Engineer: An aspartate sits on a loop beside arginine-rich helices in our target, ribosomal protein L17 from an unclassified Candidatus Omnitrophota bacterium. The binder is a nanobody, numbered sequentially along its chain.

The target sequence is: MRHQKIKGKLGCATAQRKALIRSLVRGLIINRKVKLTLARAKQTKRVIDKLIDLAQNDEVKAQRLAFRLLQDRKIVYTLFREIAPKKIHSRLTHLPPRRGDGAKMAVLEL

The starting nanobody is: EVQLVESGGGLVQPGGSLRLSCVGSGRLDSIYRMGWYRQAPGQEPEFLARIRYDGNIKYADSVKGRFTISRDLAKSTVYLQMDYLKPEDTAVYYCNAWDLLRMKNAWGQGTQVTVSS

This is the structural model for those sequences.
Amino acid sequence: MRHQKIKGKLGCATAQRKALIRSLVRGLIINRKVKLTLARAKQTKRVIDKLIDLAQNDEVKAQRLAFRLLQDRKIVYTLFREIAPKKIHSRLTHLPPRRGDGAKMAVLEL
Amino acid sequence: EVQLVESGGGLVQPGGSLRLSCVGSGRLDSIYRMGWYRQAPGQEPEFLARIRYDGNIKYADSVKGRFTISRDLAKSTVYLQMDYLKPEDTAVYYCNAWDLLRMKNAWGQGTQVTVSS
Repeated sequence: MRHQKIKGKLGCATAQRKALIRSLVRGLIINRKVKLTLARAKQTKRVIDKLIDLAQNDEVKAQRLAFRLLQDRKIVYTLFREIAPKKIHSRLTHLPPRRGDGAKMAVLEL
Repeated sequence: EVQLVESGGGLVQPGGSLRLSCVGSGRLDSIYRMGWYRQAPGQEPEFLARIRYDGNIKYADSVKGRFTISRDLAKSTVYLQMDYLKPEDTAVYYCNAWDLLRMKNAWGQGTQVTVSS
């Protein structure tokens, strides 16, 4: 798999990964719960927990920084008004392997 | 979409008191905080006090102990009680609201406070 580091495609894979994580974080904020692979859950957890920490700061700069990452005003509003005041990081729970490919799965909850 | 109207400014002697009012109208459900700033001619705007949606209050050190911010949620009004006024408090006082959903500040037009020396 290391040899699949393809010239000229590294930037596209990074942008695709950032967009995927943004979408997972948005979904977690909206639904308070997401089921995904364990690897994605760990990545998503790092981002959401940092956003919760950022949202403890009630200054405009913090709110604008959150918007740059989330790119959705309603989701930023939910983060600052409903999620962050609880002062609790996300919870990751392991699930049985997925049928078909046996992928390690998890639930990430707010 | 949020409109703010200040009132209560005027001329007062040193040591006197004034109470400023700021009435909000329009779409207030997404206001994260409201507060007060002042600006004297030729100076940068100065933060004075703010009250957050949950009632949390912050004051600038320059006015702590003399100014008190409060609100009446039923009237959509925020107040600034100013006691022990000094000539240095002479400025235009502005009400401000941060609309979190719209990511925008709303400002009133200001009310003049003059403390005669």

Analyst: All structures and binding effects here come from computation, not measurement. Initially, the binder's Arg50 and Arg52 form salt bridges with that aspartate, Asp58, while CDR3 lies against the helices.

Engineer: What does R50F/W98V, in CDR2 and CDR3, do to binding?

Analyst: Predicted binding improves, making this variant the current lead. Phe50 rests against target Asp58 in place of the salt bridge. Val98 keeps target Val60 but gives up tryptophan's contact with Arg64 and hydrogen bond to Gln63. The binder's Tyr32 and Arg33 gain hydrogen bonds to Asp58, and its Leu100 reaches target Arg81, which may outweigh the losses.

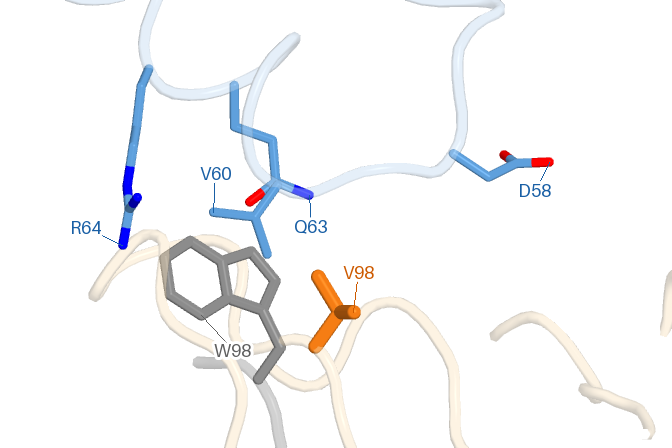
W98V near target Asp58, Val60, Gln63 and Arg64, with the old side chain gray, the new one orange and target residues blue. In every panel, a dashed line is a polar contact in that particular model; the description keeps to bonds found in a majority of the models.

Engineer: Will Y32F/L101K, in CDR1 and CDR3, let the binder engage more strongly?

Analyst: No, far less strongly in the prediction, and no reliable pose emerges. Phenylalanine lacks the hydroxyl that probably bonds Tyr32 to target Asp58. Lysine puts a positive charge near target Arg73, where leucine lies against Tyr77. Either swap could be responsible.

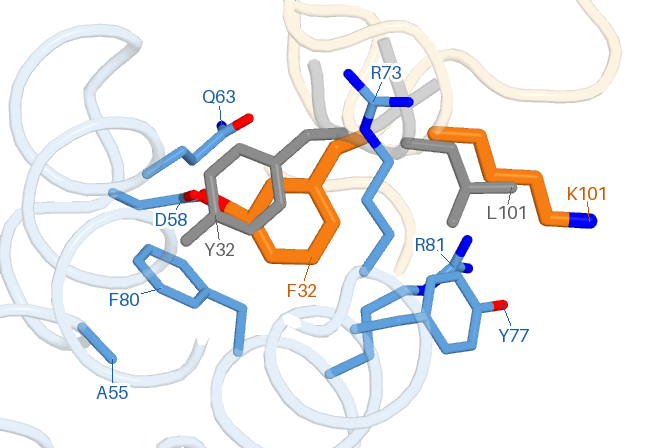
Y32F/L101K with target residues including Asp58, Arg73, Tyr77 and Phe80.

Engineer: Is binding gained or reduced with M103E in CDR3?

Analyst: Sharply reduced, as modelled, with no dependable placement. The lead's Met103 nestles among target Gln63, Arg64, Phe67 and Arg73. Those arginines might seem to invite glutamate, but their carbon stems and the phenyl ring probably form a surface better suited to a nonpolar chain.

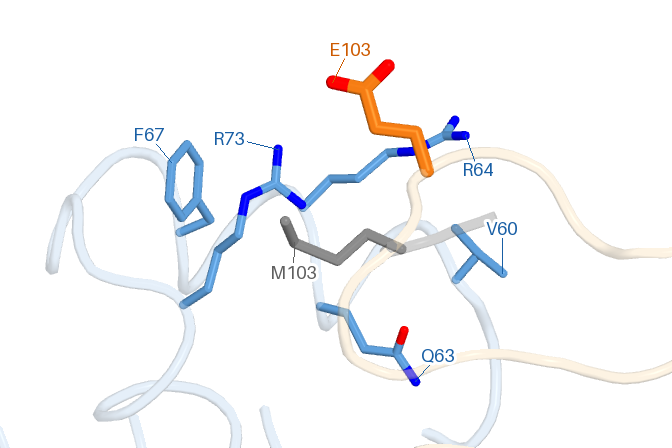
M103E laid onto the earlier pose, beside target Gln63, Arg64, Phe67 and Arg73.

Engineer: How does M103Y/N105Q, both in CDR3, affect binding?

Analyst: Computed binding suffers badly, and the pose is uncertain. The lead's Asn105 only grazes target Val60, whereas Met103 is well surrounded. I suspect a rigid ring fits poorly where methionine can bend, though the pair doesn't isolate that.

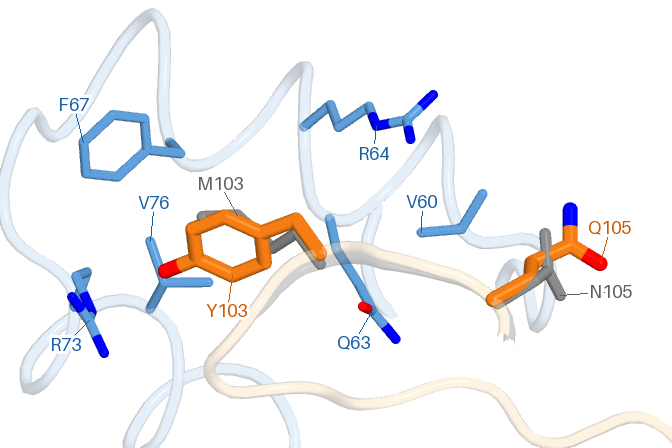
M103Y/N105Q with target Val60, Arg64, Phe67 and Arg73.

Engineer: Does L100S, also in CDR3, give a stronger hold?

Analyst: No, a far weaker one is expected, without a settled pose. The binder's Leu100 fits among target Gln63, Tyr77, Phe80 and Arg81. Small, polar serine probably leaves that partly aromatic space unfilled.

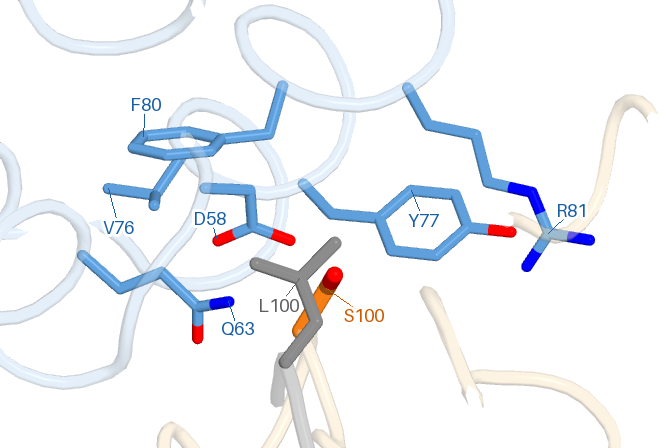
L100S among target Gln63, Tyr77, Phe80 and Arg81.

Engineer: Is binding gained or reduced with R52S/L100V, in CDR2 and CDR3?

Analyst: Greatly reduced, by prediction, and the new contacts can't be trusted. Serine cannot replace Arg52's salt bridge to target Asp58, and valine has less reach than leucine toward the target's aromatic rings. Both may contribute.

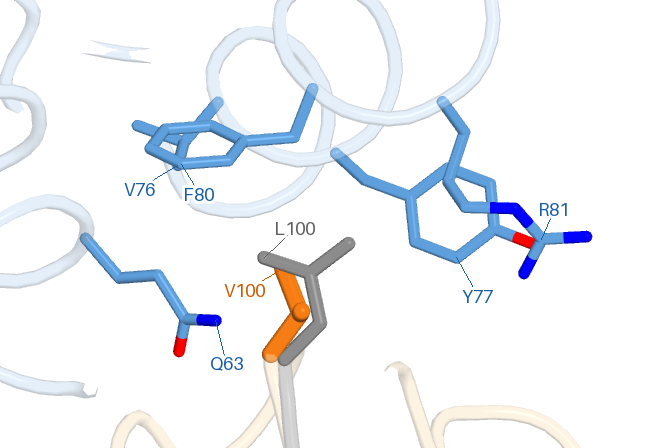
L100V laid onto the earlier pose, near target Gln63, Tyr77, Phe80 and Arg81.

Engineer: Characterise the effect of L101V in CDR3.

Analyst: Modelled binding suffers heavily, leaving no convincing pose. The lead's Leu101 leans on target Tyr77 and makes a backbone hydrogen bond to Arg73. Valine is also hydrophobic, but it is shorter and branches closer to the backbone, so shape seems to matter.

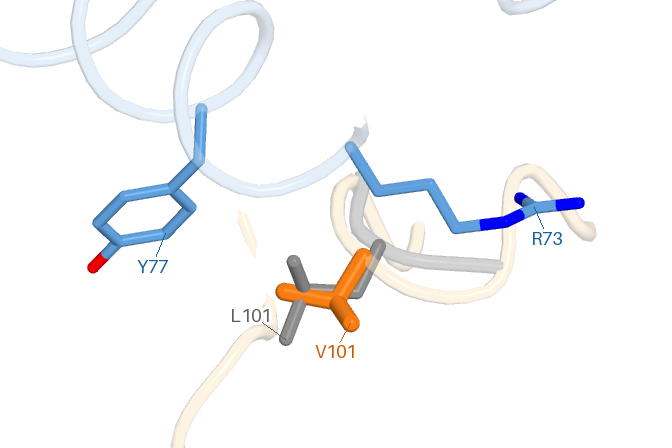
L101V beside target Arg73 and Tyr77.

Engineer: Will S30P/R102W, in CDR1 and CDR3, strengthen engagement?

Analyst: No, it is predicted to be much weaker, with the placement unresolved. The lead's Ser30 has no lasting contact and its Arg102 only brushes target Arg73, so contacts don't explain this. A change in loop shape is possible.

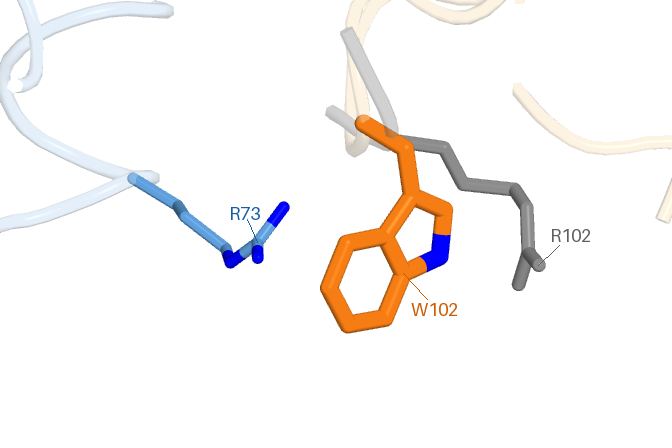
R102W laid onto the earlier pose, beside target Arg73.

Engineer: Do we gain or lose binding with Y53Q in CDR2?

Analyst: We lose a great deal in the prediction, along with any clear pose. The binder's Tyr53 lies against target Arg81. An aromatic face suits arginine's flat, charged end, and glutamine probably cannot substitute for it.

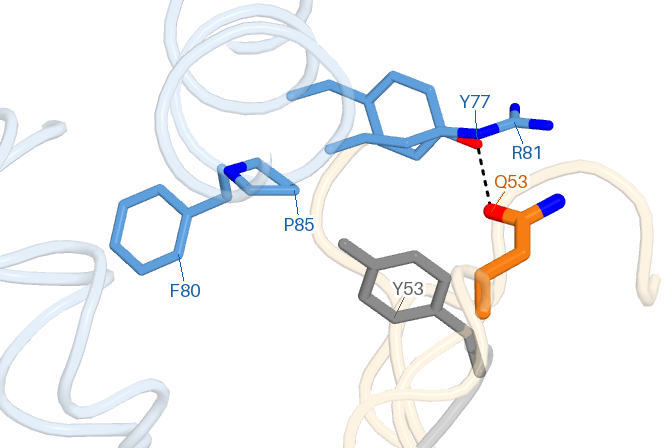
Y53Q near target Tyr77, Phe80, Arg81 and Pro85.

Engineer: What is the effect of Y53V/V98W, in CDR2 and CDR3?

Analyst: Expected binding suffers severely, and no credible arrangement appears. The variant removes the ring beside target Arg81 and restores bulk beside Val60. I can't divide the loss between them.

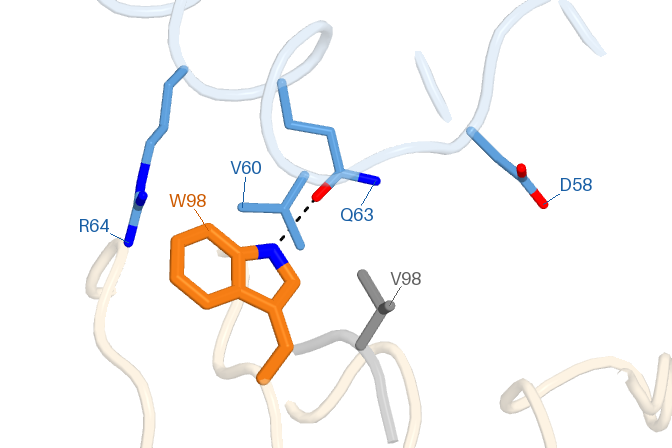
V98W near target Asp58, Val60, Gln63 and Arg64.

Engineer: Will Y53H let the binder engage more strongly?

Analyst: No, far less strongly, as computed. His53 still touches target Arg81 and even adds a hydrogen bond to it, so the contacts alone don't explain the drop. Taken with glutamine and valine, it suggests that tyrosine's broad ring is what counts.

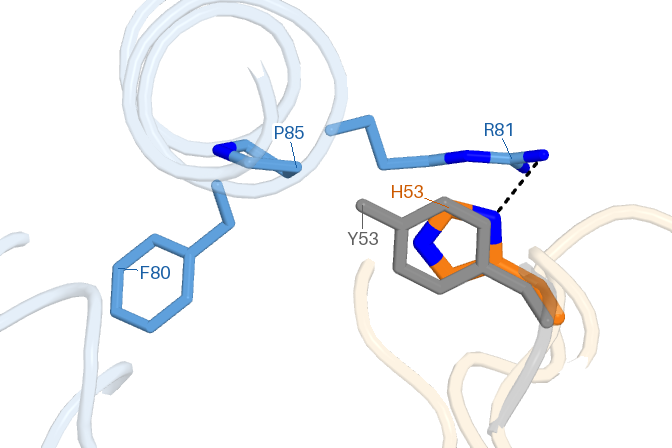
Y53H beside target Phe80, Arg81 and Pro85.

Engineer: Is binding gained or reduced with Y32H in CDR1?

Analyst: Gained, by prediction, so Y32H joins R50F/W98V in the current lead. His32 keeps tyrosine's hydrogen bond and packing with target Asp58 but no longer touches Phe80. The binder's Arg33 now also presses against Asp58. Perhaps the smaller ring lets CDR1 settle around the aspartate.

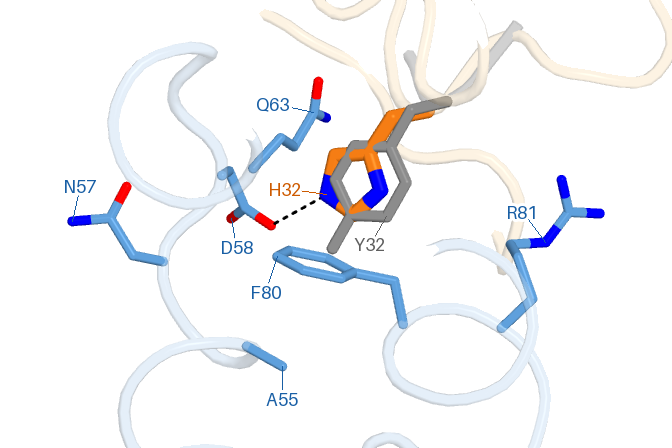
Y32H with target residues including Asp58, Gln63 and Phe80.

Engineer: How does D29P, also in CDR1, affect binding?

Analyst: Modelled binding suffers. The binder's Asp29 only skims target Tyr77 and Arg81, while Pro29 gains a backbone hydrogen bond to Arg81. Stiffening the loop, or removing a negative charge near arginine, may cost more than that bond returns.

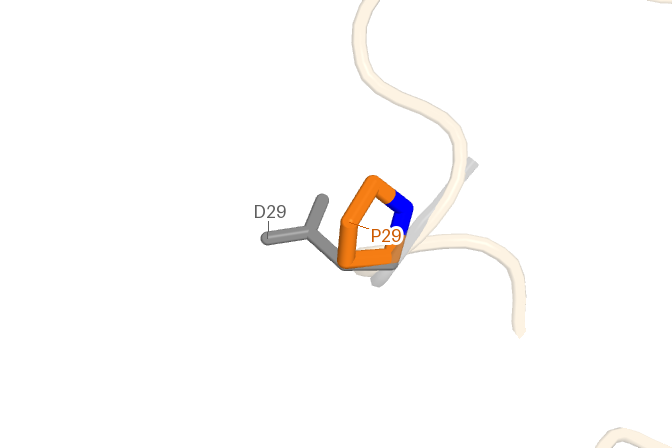
D29P, with no target residue close enough to be drawn.

Engineer: Does neighbouring S30G tighten the hold?

Analyst: No, predicted binding is about as strong, and the current lead keeps serine. Glycine loses Ser30's faint contact with target Tyr77 and Arg81, which apparently contributes little.

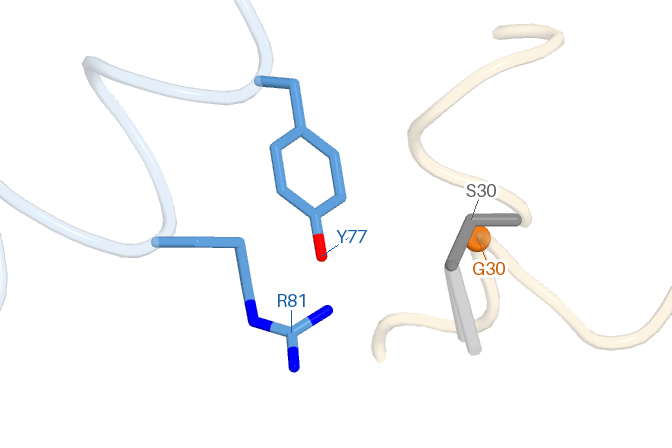
S30G near target Tyr77 and Arg81.

Engineer: Is binding gained or reduced with V98Q/K104V in CDR3?

Analyst: Much reduced, in the computation. The lead's Val98 sits against target Val60, and its Lys104 grazes Val60 and Arg64, but neither replacement holds a contact. His32's packing on target Asp58 and Leu101's backbone bond to target Arg73 also disappear, suggesting that the disturbance spreads.

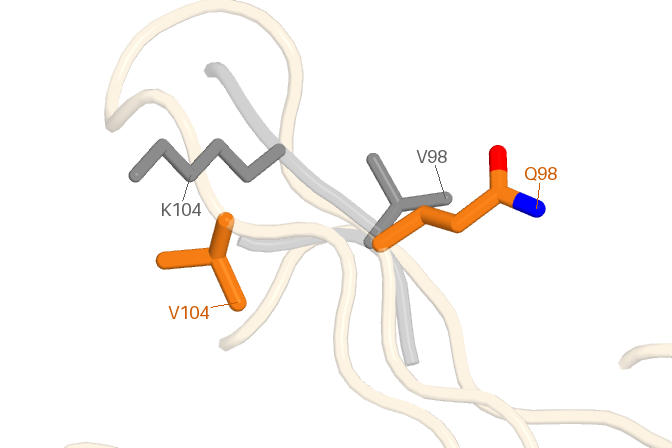
V98Q/K104V with the old binder laid onto the new pose and no target residue close enough to be drawn.

Engineer: Characterise S30E/F50N, in CDR1 and CDR2.

Analyst: Predicted binding suffers. Glu30 merely brushes target Arg81 despite their opposite charges, and Asn50 loses phenylalanine's contact with target Asp58. The binder's Arg52 adds packing there, but its Leu101 loses the backbone bond to target Arg73. The missing ring is a plausible cause, though it isn't isolated.

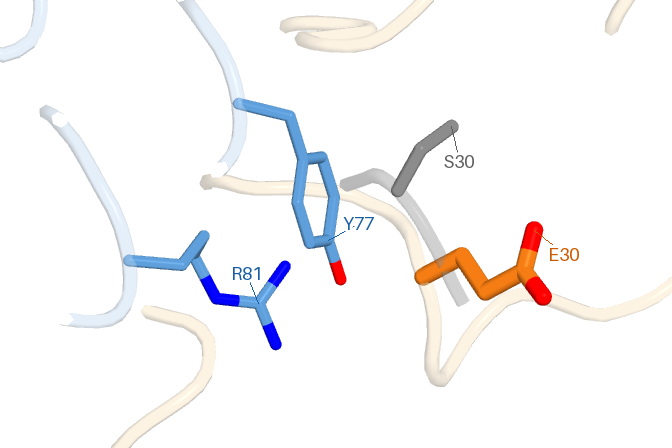
S30E near target Tyr77 and Arg81.

Engineer: Will L100M in CDR3 make engagement stronger?

Analyst: No, it is expected to weaken. Met100 retains target Gln63, Tyr77 and Phe80 but loses Arg81. Leucine's forked tip appears to fill this space better than an unbranched chain.

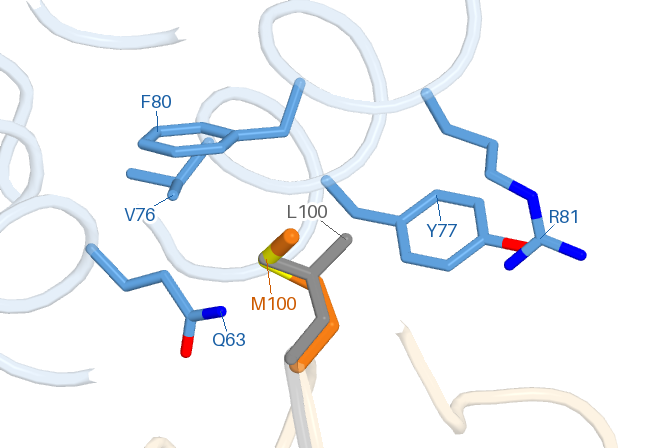
L100M among target Gln63, Tyr77, Phe80 and Arg81.

Engineer: Do we gain or lose binding with L100I/M103Y in that loop?

Analyst: We lose heavily, as modelled. Ile100 also misses target Arg81. Tyr103 keeps the backbone bond to target Arg64 but trades packing against it for Val76, and the binder's Arg33 stops packing against target Asp58. Both new side chains may be poorly shaped for their sites.

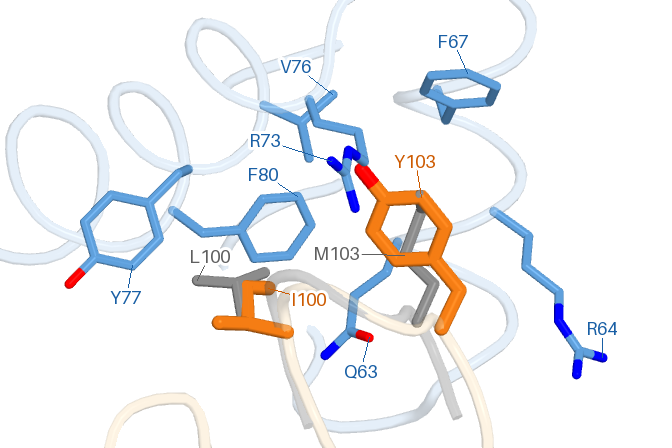
L100I/M103Y with target Arg64, Phe67, Val76, Tyr77 and Phe80.

Engineer: What does V98W alone do to binding?

Analyst: Computed binding suffers. Trp98 keeps target Val60 and regains its hydrogen bond to Gln63. However, the binder's Arg33 and Phe50 lose packing against target Asp58, and Arg33 loses its salt bridge to target Glu59. The bulky ring may hold the binder away from that acidic loop.

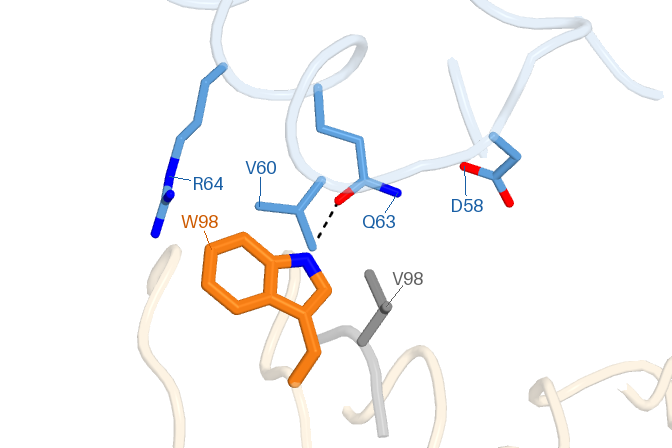
V98W beside target Asp58, Val60, Gln63 and Arg64.

Engineer: Which design comes out best overall?

Analyst: The one carrying Y32H/R50F/W98V. It is predicted to bind far better than the start, with moderate confidence in its interface.

Its sequence is: EVQLVESGGGLVQPGGSLRLSCVGSGRLDSIHRMGWYRQAPGQEPEFLAFIRYDGNIKYADSVKGRFTISRDLAKSTVYLQMDYLKPEDTAVYYCNAVDLLRMKNAWGQGTQVTVSS

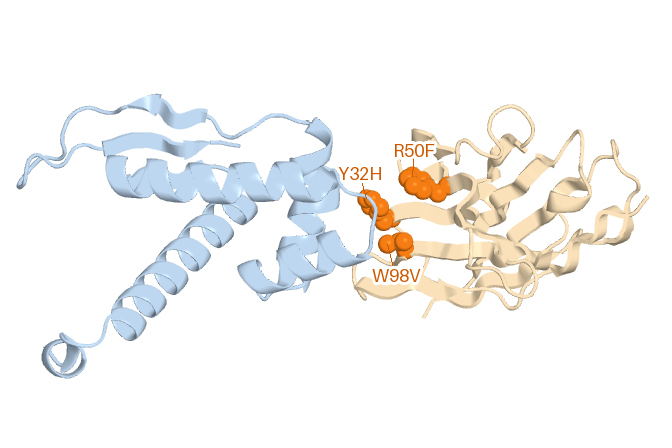
The whole final complex, with the target pale blue, the binder pale orange and the side chains of Y32H/R50F/W98V as orange spheres.

Engineer: What does this target want from a binder?

Analyst: The predictions favor surrounding target Asp58 with a compact hydrogen-bonding ring at binder position 32, phenylalanine at 50, and arginines at 33 and 52, with Arg33 also pairing with target Glu59. Small, nonpolar Val98 suits the neighbouring target Val60.

Along the helices, they favor closely fitted packing. That means the binder's aromatic Tyr53 against target Arg81, its Leu100 and Leu101 around target Tyr77, and its flexible Met103 among target Arg64, Phe67 and Arg73.

They argue against bulk at 98, smaller side chains at 53, and polar or reshaped ones at 100, 101 and 103. Even conservative swaps can be costly there, and an added hydrogen bond at 29, 53 or 98 is not enough to improve predicted binding.